# Shaping a minibinder against a Helicobacter Bro-N protein

The target was a Bro-N domain-containing protein from Helicobacter.

Target sequence: MQLQVFNHKDLGQVRVIGDNENPLFCLRDICEVLEIGNVSDVKNAINREFEGGVDLIYPIQDSLGRTQQATFITEPQLYFVLMRSDKPKAKPFRQWVVNEVLPSC

Starting binder: MSEKEIIEELEKLLKDFFEVIAKSEGGEFTEEMEEKSKKIMDFFKENKIDKNKSLRLLFLIASAGFLALLNELN

Predicted starting complex, target first:
């Protein structure tokens, strides 16, 4: 599997492995971008919603060069994480994704 | 457009869209939001981004992250 790192100046970085058809996203990076402090709560939520749960664990290196085991999530699991917020400003984002983005694909 | 130029323009369009959401009270999808989202969706079609799964997913991640940043101040 080939590691790709996608950087955004304001949002941070997201580590992605796999290929264009089956990308896997580093869960911790996603949580950091979304400012979700409790990664375990997100894992538990995914485990409840998806048969098989979150079990894609791969070694990656942290900023200190240490090898750490990291949890990766699939595309369906990523959509679930993106849609979890019940904050008022998240609703127009959810409406846009489900009504416009996903049907255009 | 090169891939770099596509990503830069998409980020600009996303920022415009999320600034409108940030200034709203939330809850409803306003005419201003619709105007900004149309520019994003037109850009998708013109540049065939809807056929590039990885770019689409990065776009969704960036959008959600920007929304989270805008809510941080409350």
């Amino acid at each position: 599997m080939q590691l790709q790192v996608f950087n955004h100046k304001d949002l941070g970085q997201v580590r992605v492995i796999g290929d264009n058809e089956n990308p896997l996203f580093c869960l911790r990076d996603i949580c950091e971008v979304l400012e979700i402090g409790n990664v375990s709560d997100v894992k538990n939520a995914i485990n409840r919603e998806f048969e098989g749960g979150v079990d894609l664990i791969y070694p990656i290196q942290d900023s200190l060069g240490r090898t750490q085991q990291a949890t990766f999530i699939t595309e369906p699991q990523l959509y679930f994480v993106l849609m979890r917020s019940d904050k008022p400003k998240a609703k127009p984002f959810r409406q846009w994704v489900v009504n416009e983005v996903l049907p255009s694909c | 457009m090169s891939e770099k130029e596509i990503i830069e323009e998409l980020e600009k369009l996303l920022k415009d869209f999320f600034e409108v959401i940030a200034k709203s009270e939330g809850g409803e999808f306003t005419e201003e939001m619709e105007e900004k989202s149309k520019k994003i969706m037109d850009f998708f079609k013109e540049n065939k981004i809807d056929k590039n799964k990885s770019l689409r997913l990065l776009f969704l991640i960036a959008s959600a992250g920007f929304l989270a940043l805008l809510n941080e101040l409350n």

Every structure and every effect on binding described here was predicted by computer, and none was measured.

## The binder's first loop and third helix

We began with G27→F/R56→G, which gave a much poorer predicted binder. In the starting design, the backbone of loop residue G27 hydrogen-bonded to that of target P88, while R56, on helix 3, formed a salt bridge with target E75 and touched target C105. The variant could not be placed reliably on the target. Glycine cannot make that salt bridge, and phenylalanine may have strained the loop, but we could not separate the two effects.

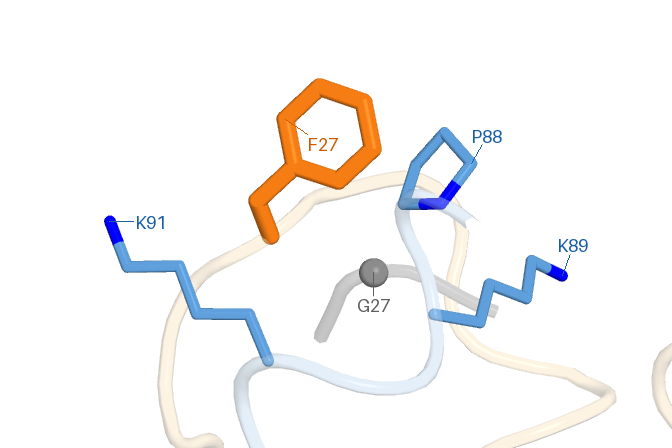
G27→F beside target P88, K89 and K91, with the old side chain in gray, the new one in orange and target residues in blue. These views use one predicted model apiece and draw its polar contacts as dashes; the text counts only contacts that most of the models share.

The next step, K53→F/S63→Q, made the modelled interaction stronger. Binder K53 had formed a salt bridge with target E75 and a hydrogen bond to the backbone of target E21. The binder now shifted, and F53 lay against target Q4, D19, N20 and P23. Its Q63 kept the serine's contact with target F93 and also reached W96. Broader packing may have outweighed the lost polar bonds, though neither mutation could claim the gain alone. Both were carried into the new running best.

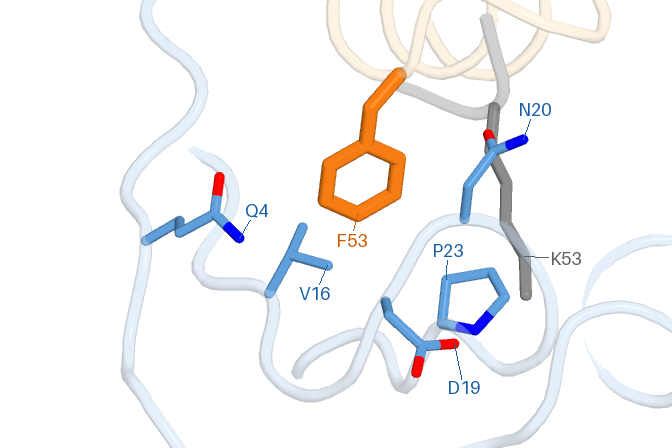
K53→F among target Q4, V16, D19, N20 and P23, with the old binder laid onto the new pose.

## Around target H8, N20 and W96

With E11→L/K51→T, the modelled interaction became far weaker. Binder E11 had hydrogen-bonded to target H8, which a leucine side chain cannot do, while K51 had only grazed target N20. The missing bond was a plausible cause, but there was no trustworthy structure in which to check.

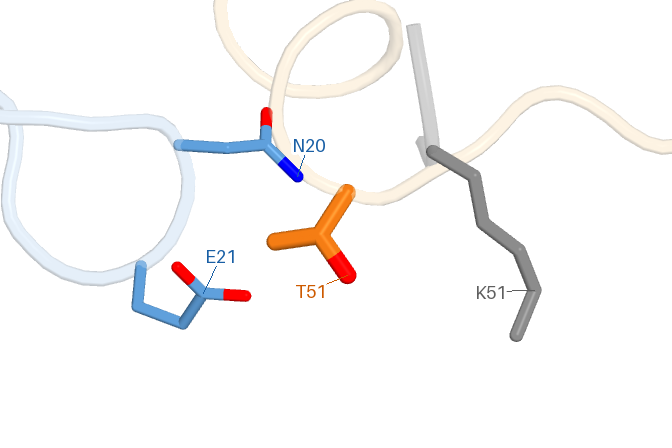
K51→T near target N20 and E21, with the variant laid onto the earlier pose.

Then came M41→V, a much poorer predicted binder. From helix 2, the methionine had rested against target W96, E100 and V101, and with valine the binder found no convincing placement. Here we could blame a single mutation. Valine is also hydrophobic, so the likely trouble was its shorter reach, or its branched shape, which suits helices less well.

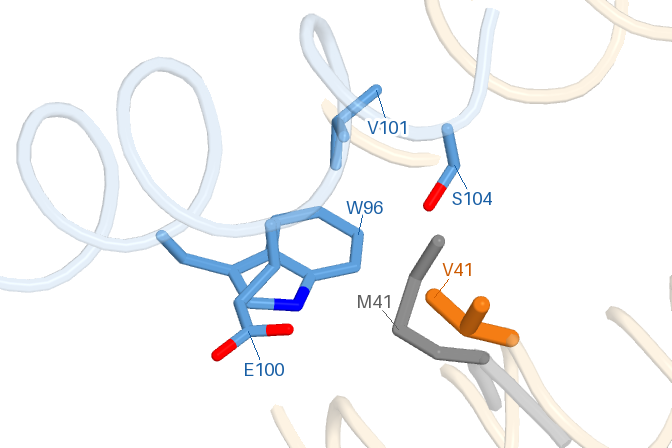
M41→V near target W96, E100, V101 and S104, with the variant laid onto the earlier pose.

F29→L/K51→M weakened the modelled interaction greatly. The binder's F29 had lain against the rings of target P92 and W96, whereas K51 sat at the fringe, by target N20. The variant's position was uncertain, so I could only infer that leucine covered those rings less well than phenylalanine.

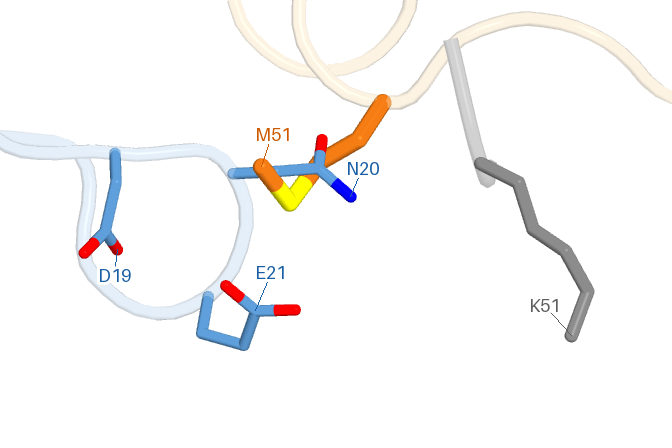
K51→M near target D19, N20 and E21, with the variant laid onto the earlier pose.

The step to F18→L/M41→Q produced a far poorer predicted binder, with no dependable structure for the complex. It removed the binder's aromatic ring beside target F93 and put a polar amide where methionine had met target W96, E100 and V101. Glutamine is nearly as long as methionine, which hinted that reach alone was insufficient, although F18→L could equally have done the damage.

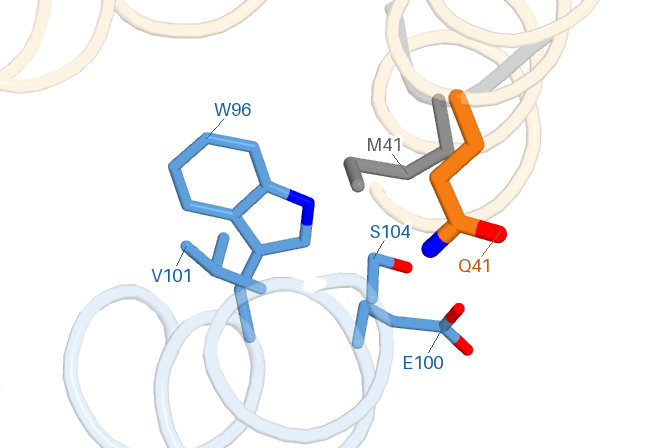
M41→Q near target W96, E100, V101 and S104, with the variant laid onto the earlier pose.

After F59→Y/N74→I, the modelled interaction was much weaker. Binder F59 had nestled against target W96 and V101, and the terminal N74 against target K87 and K89. The new contacts could not be read with confidence. Tyrosine's hydroxyl may have been costly to bury on a nonpolar surface, but the terminal mutation remained a suspect too.

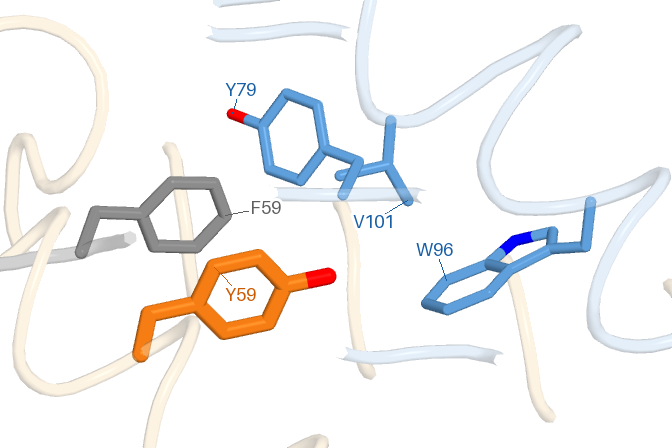
F59→Y beside target Y79, W96 and V101.

Next, G26→E/F44→V gave a poorer predicted binder. In the binder's loop, E26 leaned on target P88, which glycine had hardly reached, but the neighbouring G27 lost its backbone hydrogen bond to that proline. On helix 2, valine gave up the contact F44 had made with target S104. Either loss might have outweighed the added packing.

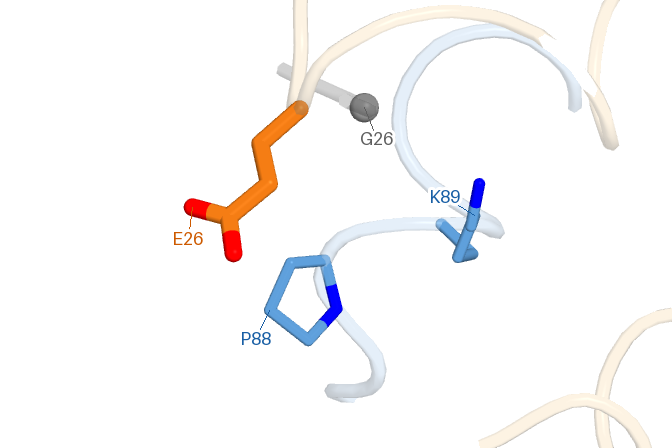
G26→E beside target P88 and K89.

E11→S/E25→M left the modelled interaction far weaker, and the binder's placement unresolved. Its E25 had scarcely met target P88, while E11 had bonded to target H8. Serine can form hydrogen bonds but may have been too short for this one. Both replacements of E11 had now fared badly, though each had come with a second mutation.

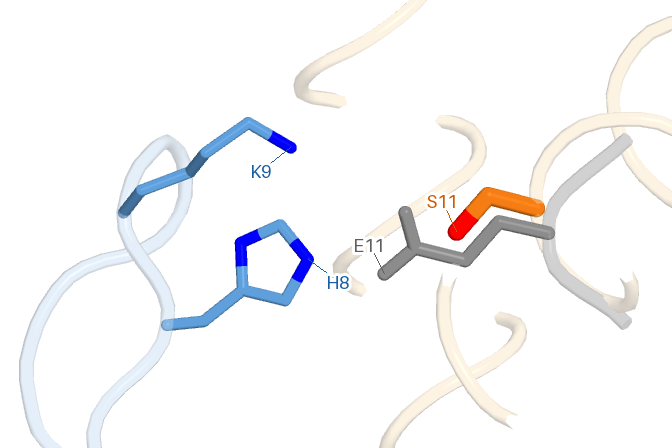
E11→S near target H8 and K9, with the variant laid onto the earlier pose.

## The hydrophobic face of binder helix 3

L57→V/L67→M yielded a much better predicted binder and became the running best. Binder V57 touched the same target strand residues as the leucine had: F6, V16 and F25. Its M67 stayed on target F93 and exchanged L82 for A90. Elsewhere, binder F53 gained target F6 and V16, and binder L14 reached target W96. Perhaps the smaller valine let the helix settle closer, or the flexible methionine fitted better, but these modest contact changes did not fully explain so large a gain.

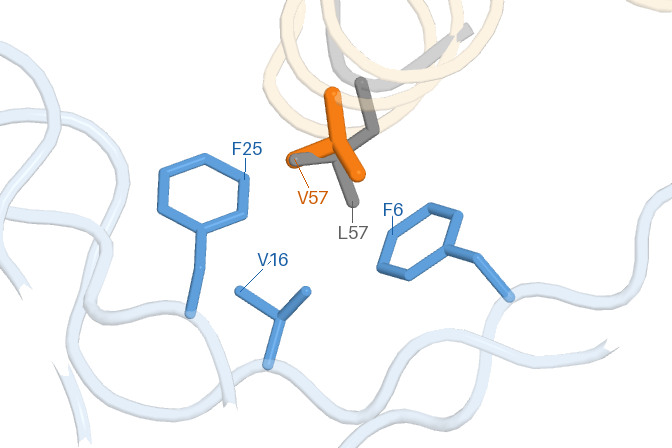
L57→V against target F6, V16 and F25.

On that background, F59→L made the modelled interaction much weaker. The phenylalanine had spanned target W96 and V101, whereas leucine kept no consistent contact with the target. Binder Q63 also lost a hydrogen bond to target Y79. Since this mutation came alone, it suggested that being hydrophobic was not enough here, and that the ring's reach and flat face mattered.

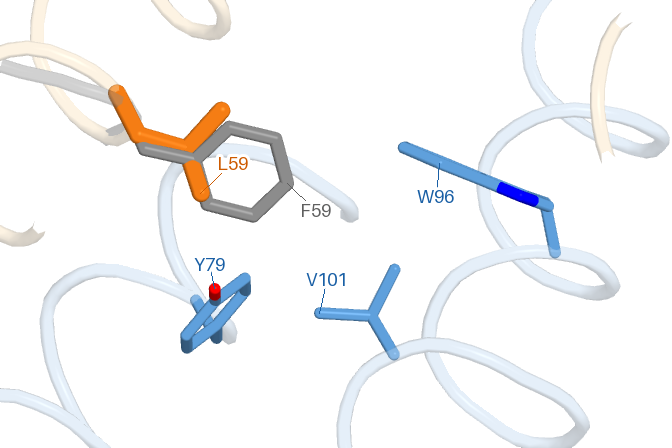
F59→L beside target Y79, W96 and V101.

From I21→W/I61→Y we got a far poorer predicted binder. Binder I21 had touched target K89 and P92, and I61 had touched target H8 and V14. No credible arrangement emerged for the variant. Both mutations put large rings in place of a compact side chain, so crowding at either site was a reasonable guess.

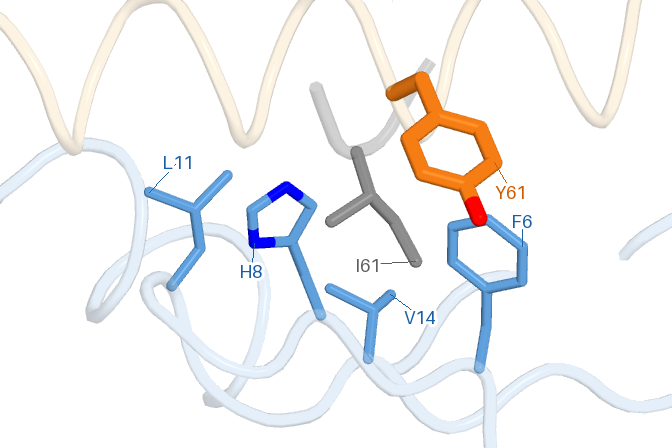
I61→Y among target F6, H8, L11 and V14.

With Q63→L, the modelled interaction grew stronger, and the leucine joined the running best. The glutamine had hydrogen-bonded to target Y79 and rested on target W96. Leucine surrendered that bond, kept W96 and added target L82. Why would losing a hydrogen bond help? An amide must shed water to enter an interface, and in these largely nonpolar surroundings one bond probably repaid less than hydrophobic packing did.

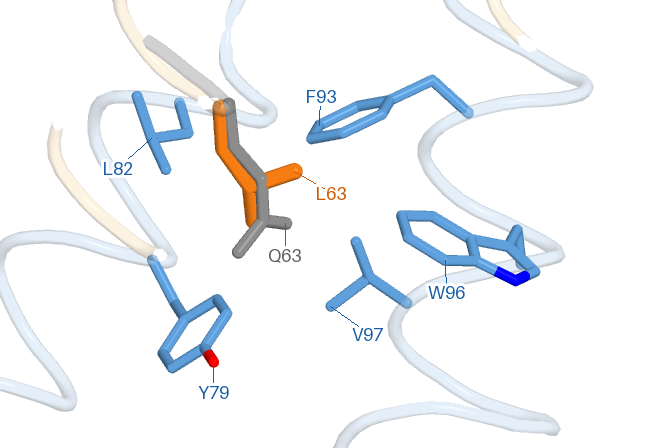
Q63→L among target Y79, L82, F93, W96 and V97.

The pair I61→V/A64→W was a much poorer predicted binder. Binder A64 had touched target V33 and L34, and tryptophan added V14, F25, I30, L78 and L82. Binder V61 kept target V14 but traded F6 for H8, while L63 lost its hold on target L82. So touching more of the target was no guarantee of improvement. The big ring may have disturbed its neighbours' fit, or shortening I61 may have been costly.

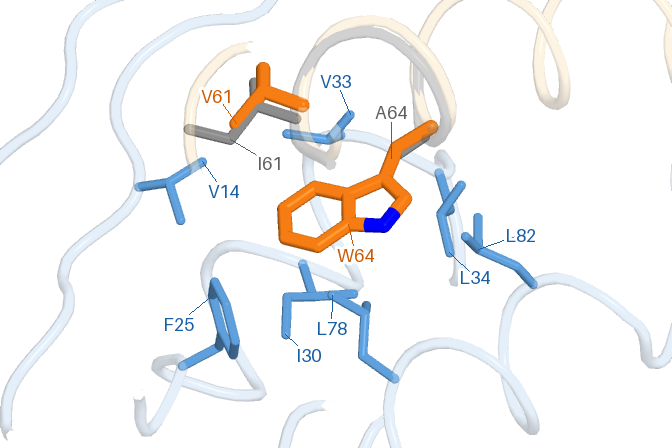
A64→W and I61→V among target V14, F25, I30, V33, L34, L78 and L82.

## Along the target from L82 to V101

G27→N/N71→E left the modelled interaction essentially unchanged. Binder N27 lay against target P88 and K91, in place of glycine's backbone bond to P88. Binder E71 preserved the asparagine's hydrogen bonds to target S85 and K87, and added packing against K87. Glycine was evidently not indispensable at position 27 in this setting, but neither mutation was kept.

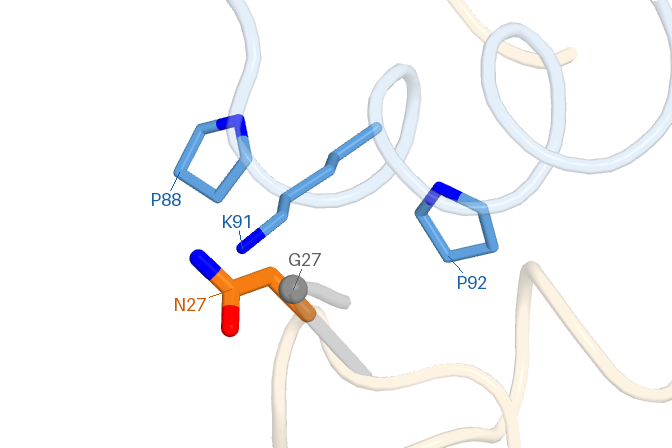
G27→N beside target P88, K91 and P92.

Then L63→Y/L70→Q gave a far poorer predicted binder, whose position on the target could not be pinned down. Binder L63 had fitted against target L82 and W96, while L70 had only brushed target K89. Tyrosine may have been too bulky and polar for a site where leucine had beaten glutamine, though L70→Q could have contributed.

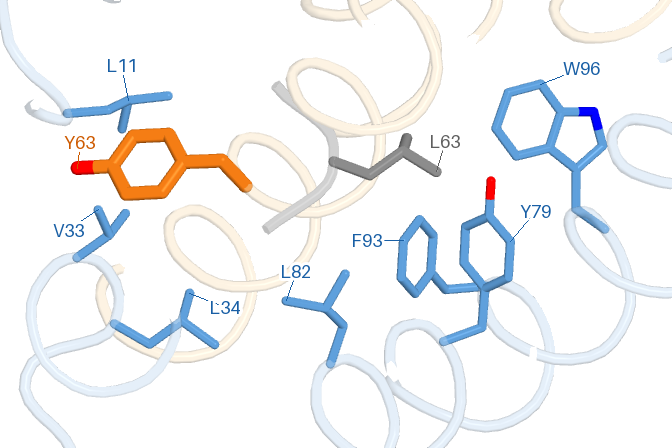
L63→Y among target L11, V33, L34, Y79, L82, F93 and W96.

Under S24→M/M41→R, the modelled interaction weakened sharply. Binder S24 had been on the margin of target K89, whereas M24 made a backbone hydrogen bond to it and touched target P92. Meanwhile, binder G27 and F29 lost their contacts with target P88 and P92, respectively. Binder R41 formed a salt bridge with target E100 but gave up methionine's packing across W96, E100 and V101. The rearranged loop may have shared the blame, yet the result fitted the valine and glutamine variants: position 41 seemed to need both length and nonpolar character.

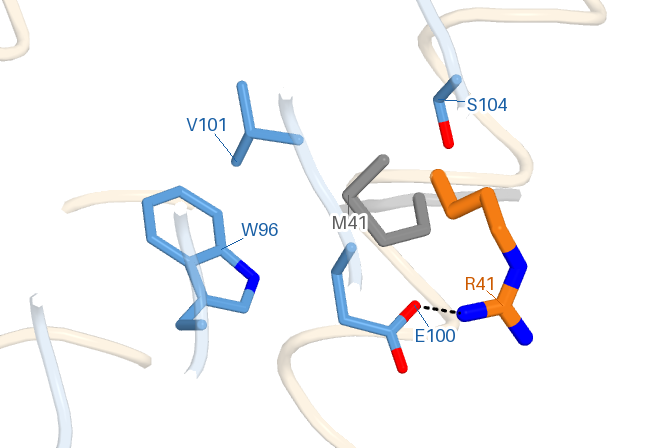
M41→R beside target W96, E100, V101 and S104.

F17→R/N52→L made for a poorer predicted binder. Arginine still lay on target W96, as phenylalanine had, and binder position 52 still only skimmed target N20. However, binder F18 lost target F93, and F29 left target W96 while gaining K91 and Q95. Introducing a charge may have unsettled this aromatic cluster, although the effect of N52→L was not isolated.

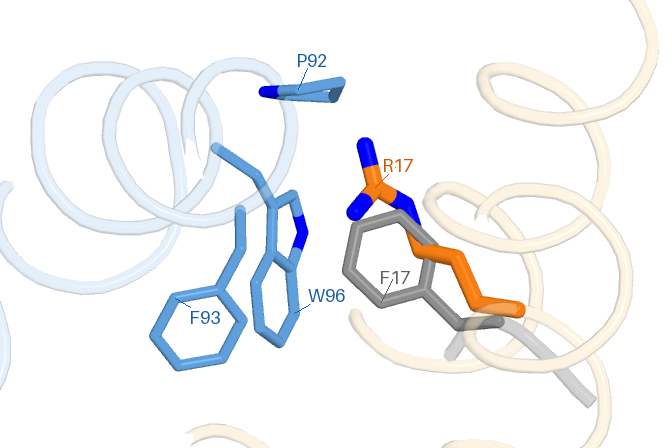
F17→R beside target P92, F93 and W96.

## The interface as a whole

The best design overall carried K53→F/L57→V/S63→L/L67→M, with position 63 having passed through glutamine. It was a far better predicted binder than the start, and its interface was modelled with confidence.

Final binder: MSEKEIIEELEKLLKDFFEVIAKSEGGEFTEEMEEKSKKIMDFFKENKIDKNFSLRVLFLIALAGFMALLNELN

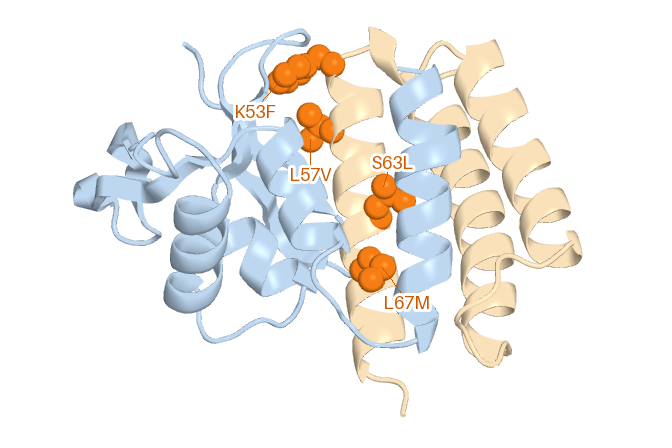
The whole final complex, with the target in pale blue, the binder in pale orange and side chains that differ from the start as orange spheres.

So what did this target want? The predictions favored a hydrophobic cluster around target W96, built from binder F17, F29, I40, M41, F59 and L63. Single mutations gave the clearest evidence: long, nonpolar methionine over valine at 41, phenylalanine over leucine at 59, and leucine over glutamine at 63.

Against the target's strands, they favored aromatic F53 with compact V57 and I61, and at target F93, the binder's F18 and M67. These preferences were less certain because they came from paired mutations. Polar links completed the modelled interface, from binder E11 to target H8, R56 to target E75, and N71 to target S85 and K87.

The predictions argued against shortening binder residues 41 and 59. More tentatively, they disfavored large rings at 21, 61, 63 or 64, removing the polar links at 11 and 56, and placing charged side chains at 17 or 41, even when one of them gained a salt bridge.